The binder covered a mostly helical surface of a DUF2489 domain-containing protein from Bradyrhizobium, where aliphatic side chains lay among polar and charged ones. All structures and effects on binding described here were computed, and none was tested experimentally.

Target sequence: MTSRRTEFAAAVLDLLDFIEEKIGEAQQDETSRIGAVGEAAGAVPVLRDRLSENEFVQANFILVLGNVIEERWAPDWWEGFAKMERMEFEQAARDLAGPEGRLAILRKIVAEAGAA

Starting minibinder, 65 residues: MSLFGRQVAEMRELLEQFRQSDQFGPSALEEAEKVISKYERIPASNPKAQKKVAKDLAEMRKIAQ

Predicted complex (target, then binder):
């Protein structure tokens, strides 16, 4: 039987997987970029709401939220991201969704919070 | 010592209290350490840093309650 903390972490990790998948689609197919980035952006408010839940998540993330995701909580950032020139887009996508990017850091923090 | 310096020193003290707690995973503590270490190296006169430190300290105080 899975604990509440583990179930919560799994749900957040699924959202992170979805966002990373859509950014990956946008990187691989220029014709899909606007749509895929839009789908990723739509998940960000849900991610924020989940991370704002309950006692252990806020305690684990309060300082990191402002530094790990930063302006990317705002829809305006995502609108600009979708419209970046190709080379700028690739760098921003790597910084956010790459293996050492901001989402990877957040994933590690969430996984640790879920494992106790 | 400036207001900024006192605020950063309090953030450091709170982080050390958080390390003693079982509430926090090592990656969250490591990222918080990076943030506070950065503030310790930034000039007290930086207005963006002053605003961010005030906000971050307020949030850390809430957690410590």
């Amino acid at each position: 039987m899975t604990s509440r903390r583990t179930e919560f972490a799994a749900a957040v990790l699924d959202l992170l997987d979805f966002i990373e998948e859509k950014i990956g689609e946008a990187q691989q197919d220029e014709t899909s970029r606007i749509g895929a980035v839009g789908e990723a952006a739509g998940a960000v408010p849900v991610l924020r709401d989940r991370l704002s839940e309950n006692e252990f998540v806020q305690a684990n993330f309060i300082l990191v939220l402002g530094n790990v995701i930063e302006e990317r909580w705002a829809p305006d950032w995502w609108e600009g991201f979708a419209k970046m020139e190709r080379m700028e887009f690739e760098q921003a996508a790597r910084d956010l969704a790459g293996p050492e990017g901001r989402l990877a850091i957040l994933r590690k923090i969430v996984a640790e919070a879920g494992a106790a | 010592m400036s207001l900024f310096g006192r605020q950063v020193a309090e953030m450091r003290e709170l982080l050390e209290q958080f390390r003693q707690s079982d509430q926090f995973g090592p990656s969250a503590l490591e990222e918080a350490e990076k943030v506070i270490s950065k503030y310790e190296r930034i000039p007290a006169s930086n207005p963006k840093a002053q605003k961010k430190v005030a906000k971050d300290l307020a949030e850390m105080r809430k957690i410590a309650q």

Initially, the binder's second helix lay against target Val64, Asn67, Ile105, Lys108, Ile109 and Glu112, and its third against target Ala59, Ile62 and Leu63. Binder Phe24, in the loop before the second helix, rested on target Ala59 and Asn60. All mutations below are in the binder.

## Step 1

Ser27Arg/Lys38Gln greatly reduced predicted binding. In the second helix, Ser27 had hydrogen-bonded to target Glu112 and touched Lys108 and Ile109, while Lys38 had no persistent contact. The mutant could not be placed reliably, perhaps because arginine was too bulky and too positive beside target Lys108.

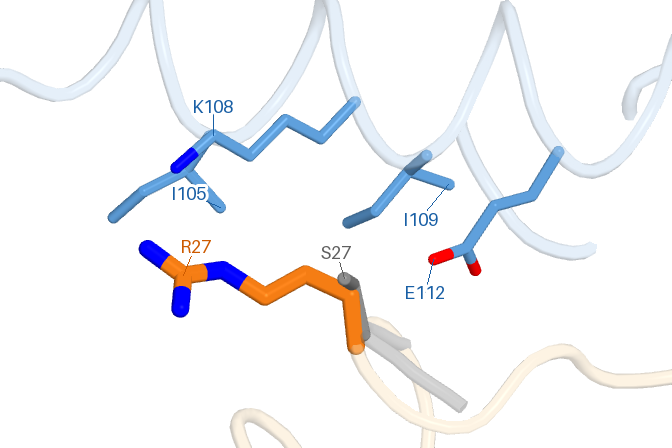
Ser27Arg near target Lys108, Ile109 and Glu112, with the old side chain gray, the new one orange and target residues blue. Throughout, dashed lines are the polar contacts of just the one model drawn; a bond that most other predictions lack is treated as absent in the text.

## Step 2

Gly25Ala/Pro26Leu/Asp56Arg was predicted to diminish binding sharply. Loop residue Gly25 had grazed target Asn60 and Glu112, Pro26 had leaned on Glu112, and Asp56, in the third helix, had met target Leu63. No dependable complex emerged to show which mutation did the damage.

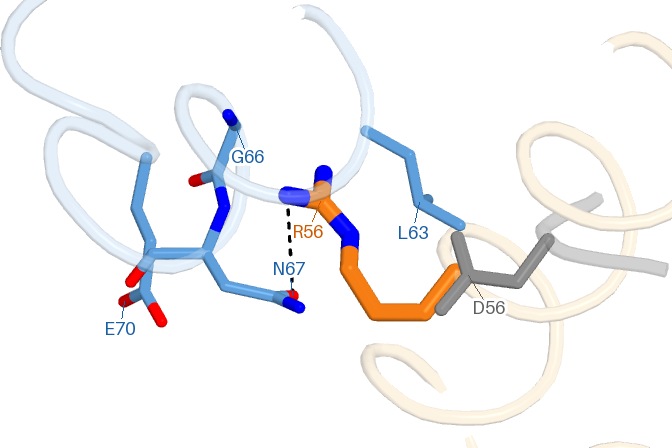
Asp56Arg with target Leu63, Gly66, Asn67 and Glu70.

## Step 3

With Glu31Gly/Ile36Leu/Ile63Ser, predicted binding was reduced. Glu31 had packed against target Val64 and Ile105, and Ile63 against target Ala59; their smaller replacements only brushed the surface. Position 36 stayed outside the interface. Lost packing was a plausible cause, and glycine may also have loosened the second helix.

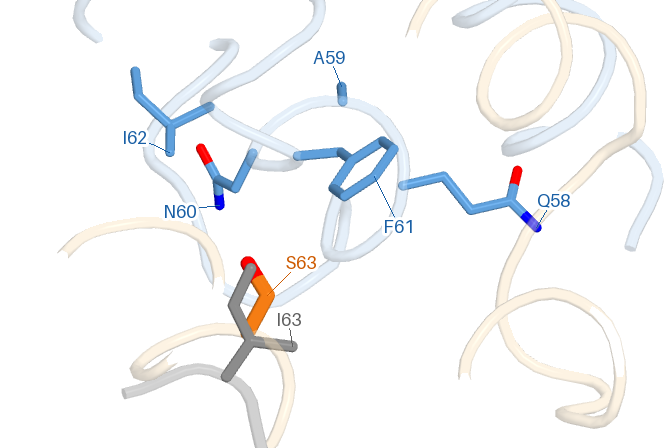
Ile63Ser beside target Ala59, Asn60 and Ile62.

## Step 4

Met11Val/Phe24Arg/Ala28Ile reduced predicted binding severely. Met11, in the first helix, had hardly reached target Leu63, but Phe24 had covered target Ala59 and Asn60, and Ala28 had sat on target Ile109. The mutant's placement was uncertain; a charge at 24 or crowding at 28 could have been responsible.

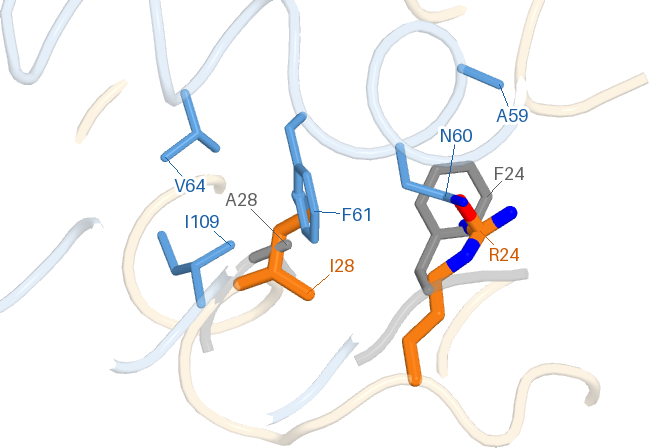
Ala28Ile and Phe24Arg with target Ala59, Asn60, Val64 and Ile109.

## Step 5

Gln23Lys/Ser27Thr/Ile63Leu improved predicted binding and became the running best. Lys23 gained a backbone hydrogen bond to target Asn60, and Thr27 preserved serine's contacts. Binder Leu63 extended isoleucine's contact with target Ala59 to target Ile62 and Leu63, suggesting a better hydrophobic fit, though no mutation was tested alone.

The binder also shifted. Its Phe18 and Phe24 reached target Leu63 and its Lys55 formed a salt bridge with target Glu70, while its Val35 and Asp56 lost their contacts.

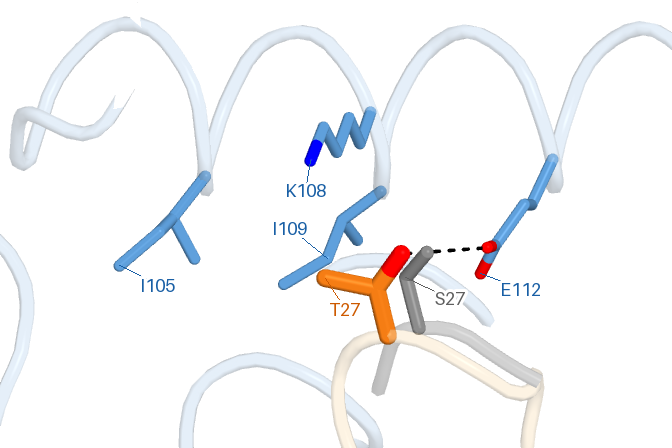
Ser27Thr among target Ile105, Lys108, Ile109 and Glu112.

## Step 6

Pro26Lys/Ala28Tyr was predicted to diminish binding greatly. Lys26 traded proline's packing on target Glu112 for a backbone hydrogen bond. Tyr28 met target Asn60 and Val64, where alanine had met Asn60 and Leu63. The binder moved, possibly pushed by the larger ring, and its Phe18, Lys23 and Phe24 lost contacts.

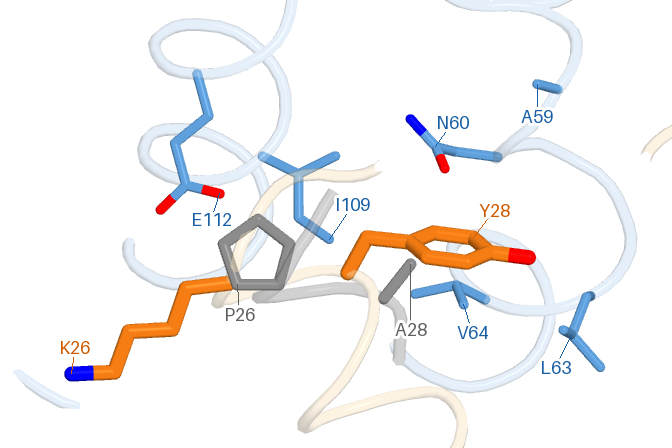
Ala28Tyr and Pro26Lys near target Asn60, Leu63, Val64 and Glu112.

## Step 7

After Phe24Lys/Pro26Ser/Thr27His, predicted binding was much reduced. The original residues had engaged both sides of the site: Phe24 at target Ala59 and Leu63, and Pro26 and Thr27 around target Glu112. No trustworthy arrangement was found, echoing the earlier variants with a charge at 24 or bulk at 27.

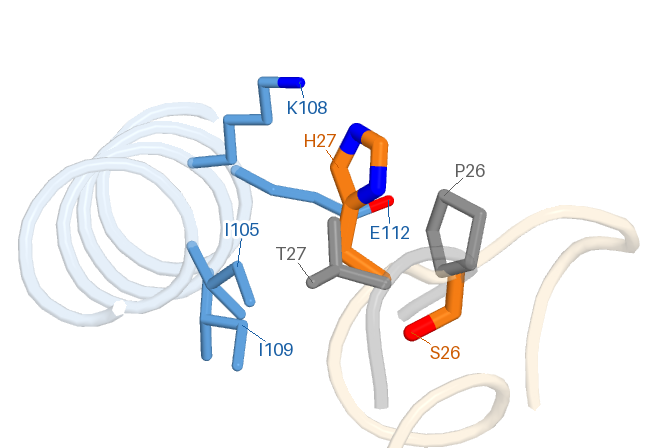
Thr27His and Pro26Ser beside target Lys108, Ile109 and Glu112.

## Step 8

Met11Gln/Leu29Ile/Ala32Leu reduced predicted binding. Position 11 remained clear of the target, and position 29 lost a faint touch on target Leu63. Leu32 met that leucine as alanine had, but binder Met60 no longer did, so the added bulk may have disturbed neighboring packing.

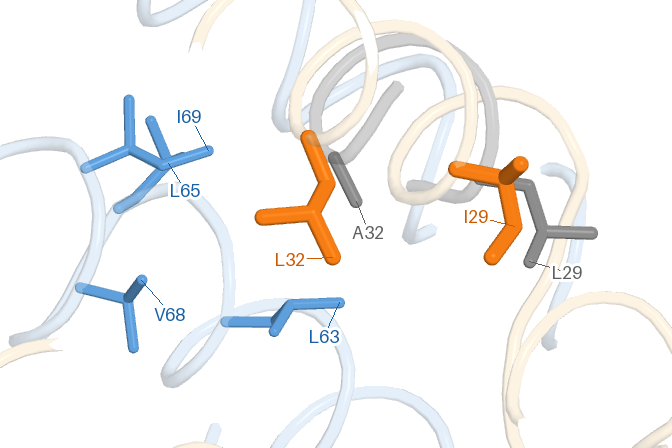
Ala32Leu and Leu29Ile with target Leu63 and Leu65.

## Step 9

Met11Ile/Phe24His/Asp56Ala was predicted to diminish binding. Positions 11 and 56 had no lasting contact before or after. In a shifted complex, His24 lay on target Val57 and Phe61 instead of Ala59 and Leu63, suggesting that the more polar ring suited phenylalanine's hydrophobic patch poorly.

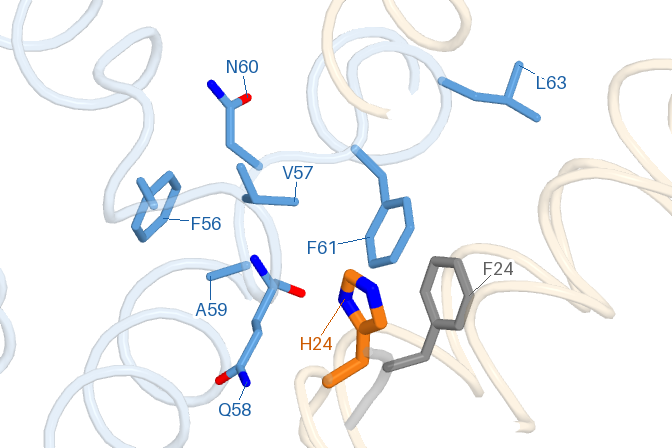
Phe24His among target Val57, Ala59, Phe61 and Leu63.

## Step 10

For Phe24Leu/Glu59Lys, predicted binding was reduced. Leu24 retained target Ala59 and Leu63 and added Asn60. Lys59 settled on target Ile62, which glutamate had only skimmed, while binder Leu63 lost that contact. Either this exchange or the missing aromatic ring could have mattered.

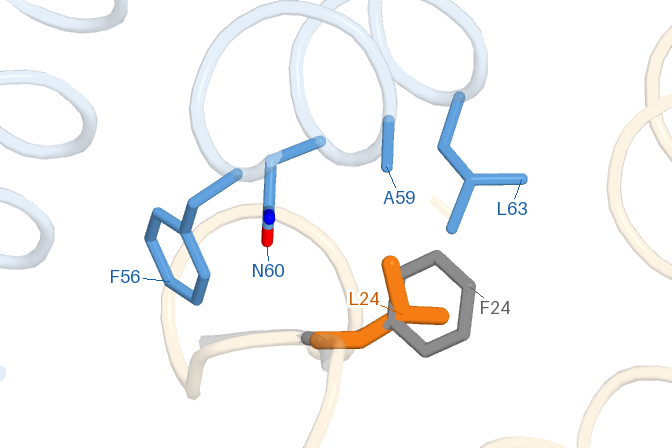
Phe24Leu near target Ala59, Asn60 and Leu63.

## Step 11

Val35Thr/Lys52Glu was predicted to boost binding, and both mutations joined the running best. Neither position, in the second and third helices respectively, touched the target consistently before or after, and binder Lys55 lost its salt bridge to target Glu70. The contacts did not explain the gain.

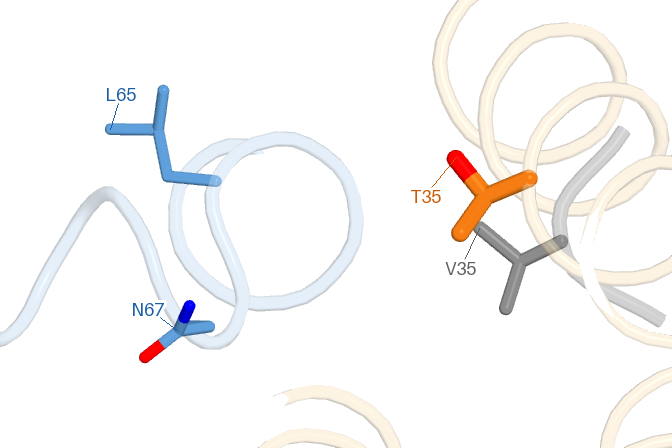
Val35Thr with target Leu65 and Asn67.

## Step 12

Asp22Ala/Ala32Phe/Glu59His reduced predicted binding. Position 22 still grazed target Phe56, and Phe32 stayed on target Leu63. His59 removed a negative charge near target Glu70 and packed against Ile62 and Gly66. However, binder Glu31 lost a salt bridge to target Arg102, perhaps because enlarging position 32 disturbed its neighbor.

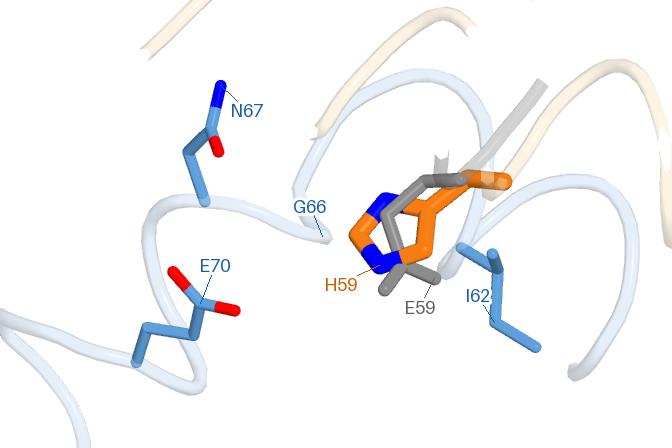
Glu59His beside target Ile62, Gly66 and Glu70.

## Step 13

Lys23Gly/Phe24Tyr left predicted binding essentially unchanged and was not carried forward. Gly23 kept the backbone hydrogen bond to target Asn60, which required no side chain, and Tyr24 kept phenylalanine's contacts. New packing of binder Ala32, Thr35 and Asp56 on target Leu65 brought no evident net benefit.

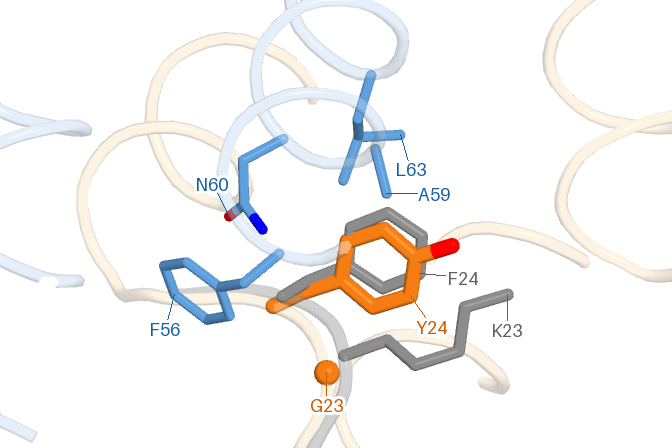
Phe24Tyr and Lys23Gly near target Phe56, Ala59, Asn60 and Leu63.

## Step 14

Lys23Met/Phe24Leu/Leu63Lys was predicted to diminish binding steeply. Met23 lost the hydrogen bond to target Asn60, and neither Leu24 nor Lys63 retained target Leu63. The binder shifted, also losing its Phe18 contact and Glu31 salt bridge. A charge at binder position 63 probably suited this nonpolar patch badly, although the loop mutations may have contributed.

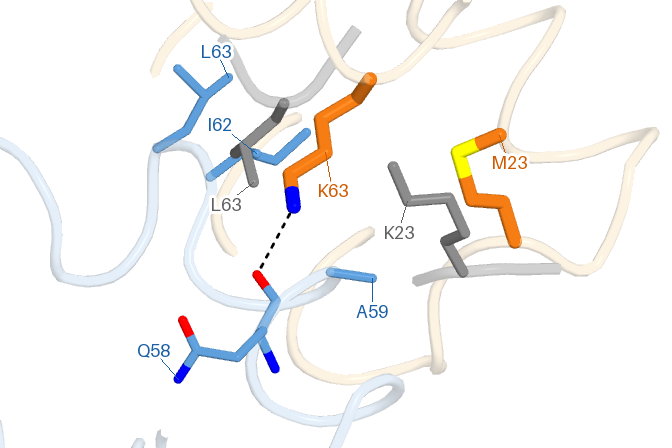
Leu63Lys and Lys23Met with target Ala59, Ile62 and Leu63.

## Step 15

With Ala28Met/Leu29Trp/Asp56Asn, predicted binding was greatly reduced. Met28 added target Val64 to alanine's contacts, Trp29 lost a light touch on target Leu63, and Asn56 hydrogen-bonded to target Asn67, where aspartate had packed. These changes hardly explained so large a loss, though the bulkier residues may have strained the second helix.

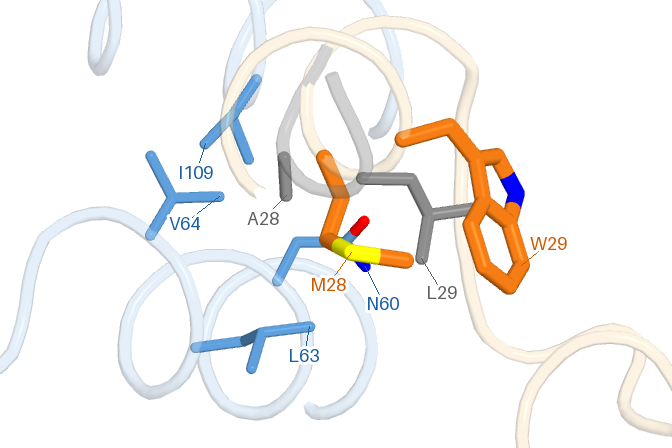
Ala28Met and Leu29Trp beside target Asn60, Leu63 and Val64.

## Step 16

Gly25Phe/Asp56Arg/Glu59Asn greatly improved predicted binding and became the running best. Phe25 kept glycine's backbone hydrogen bond to target Asn60 and added packing on Asn60, Glu112 and Ala113. Arg56 left target Asn67 to rest on Gly66 and hydrogen-bond to the backbone of target Leu63. Asn59 removed the like charge near target Glu70, packed on Ile62 and Gly66, and hydrogen-bonded to Asn67 and the Gly66 backbone. Binder Lys23, Phe24 and Ala28 gained contacts, while Pro26 left target Glu112.

Added packing, hydrogen bonds and relieved repulsion could all have helped. Asp56Arg had also appeared in step 2, a reminder that a group's outcome does not settle the worth of each member.

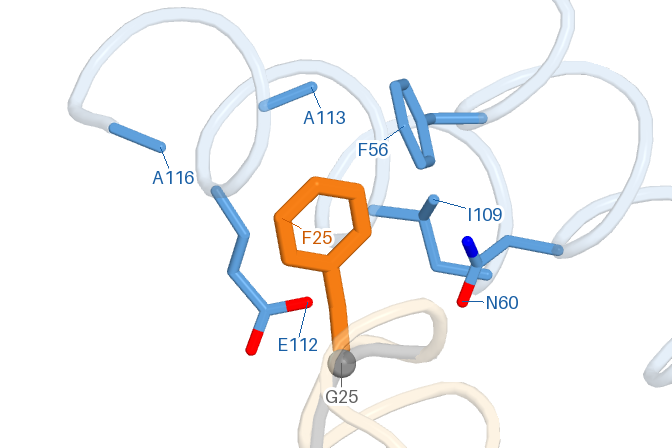
Gly25Phe among target Asn60, Glu112 and Ala113.

## The final design

Step 16 gave the overall best, with predicted binding greatly improved over the start. It carried Gln23Lys/Gly25Phe/Ser27Thr/Val35Thr/Lys52Glu/Asp56Arg/Glu59Asn/Ile63Leu, and its interface was modeled with confidence.

Final sequence: MSLFGRQVAEMRELLEQFRQSDKFFPTALEEAEKTISKYERIPASNPKAQKEVAKRLANMRKLAQ

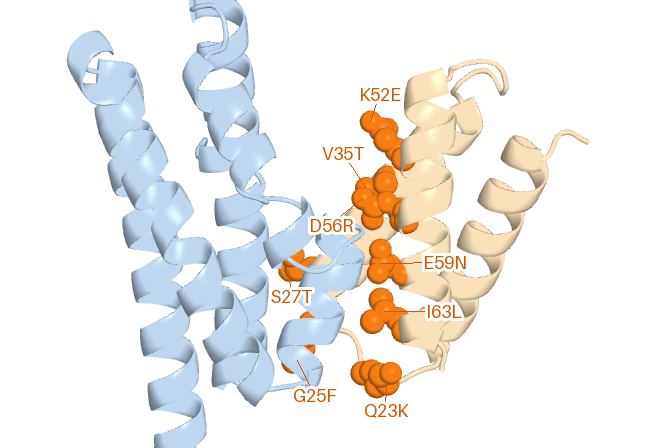
The final complex, with the target pale blue, the binder pale orange and side chains that differ from the start as orange spheres.

The predictions favored a nonpolar cluster around target Leu63, supplied by binder Phe18, Phe24, Ala32, Met60 and Leu63. In the loop, they favored phenylalanine or tyrosine at 24, phenylalanine at 25 and backbone hydrogen bonds to target Asn60. The second helix did best with a small hydroxyl residue at 27 facing target Glu112 and glutamate at 31 facing target Arg102. In the third, Arg56 and neutral Asn59 offered hydrogen bonds around target Gly66.

The predictions disfavored variants with bulk at binder positions 27, 28 or 32, positive or strongly polar residues at 24 or 63, or leucine at 24. Because mutations always came in groups, each of these preferences remained an inference.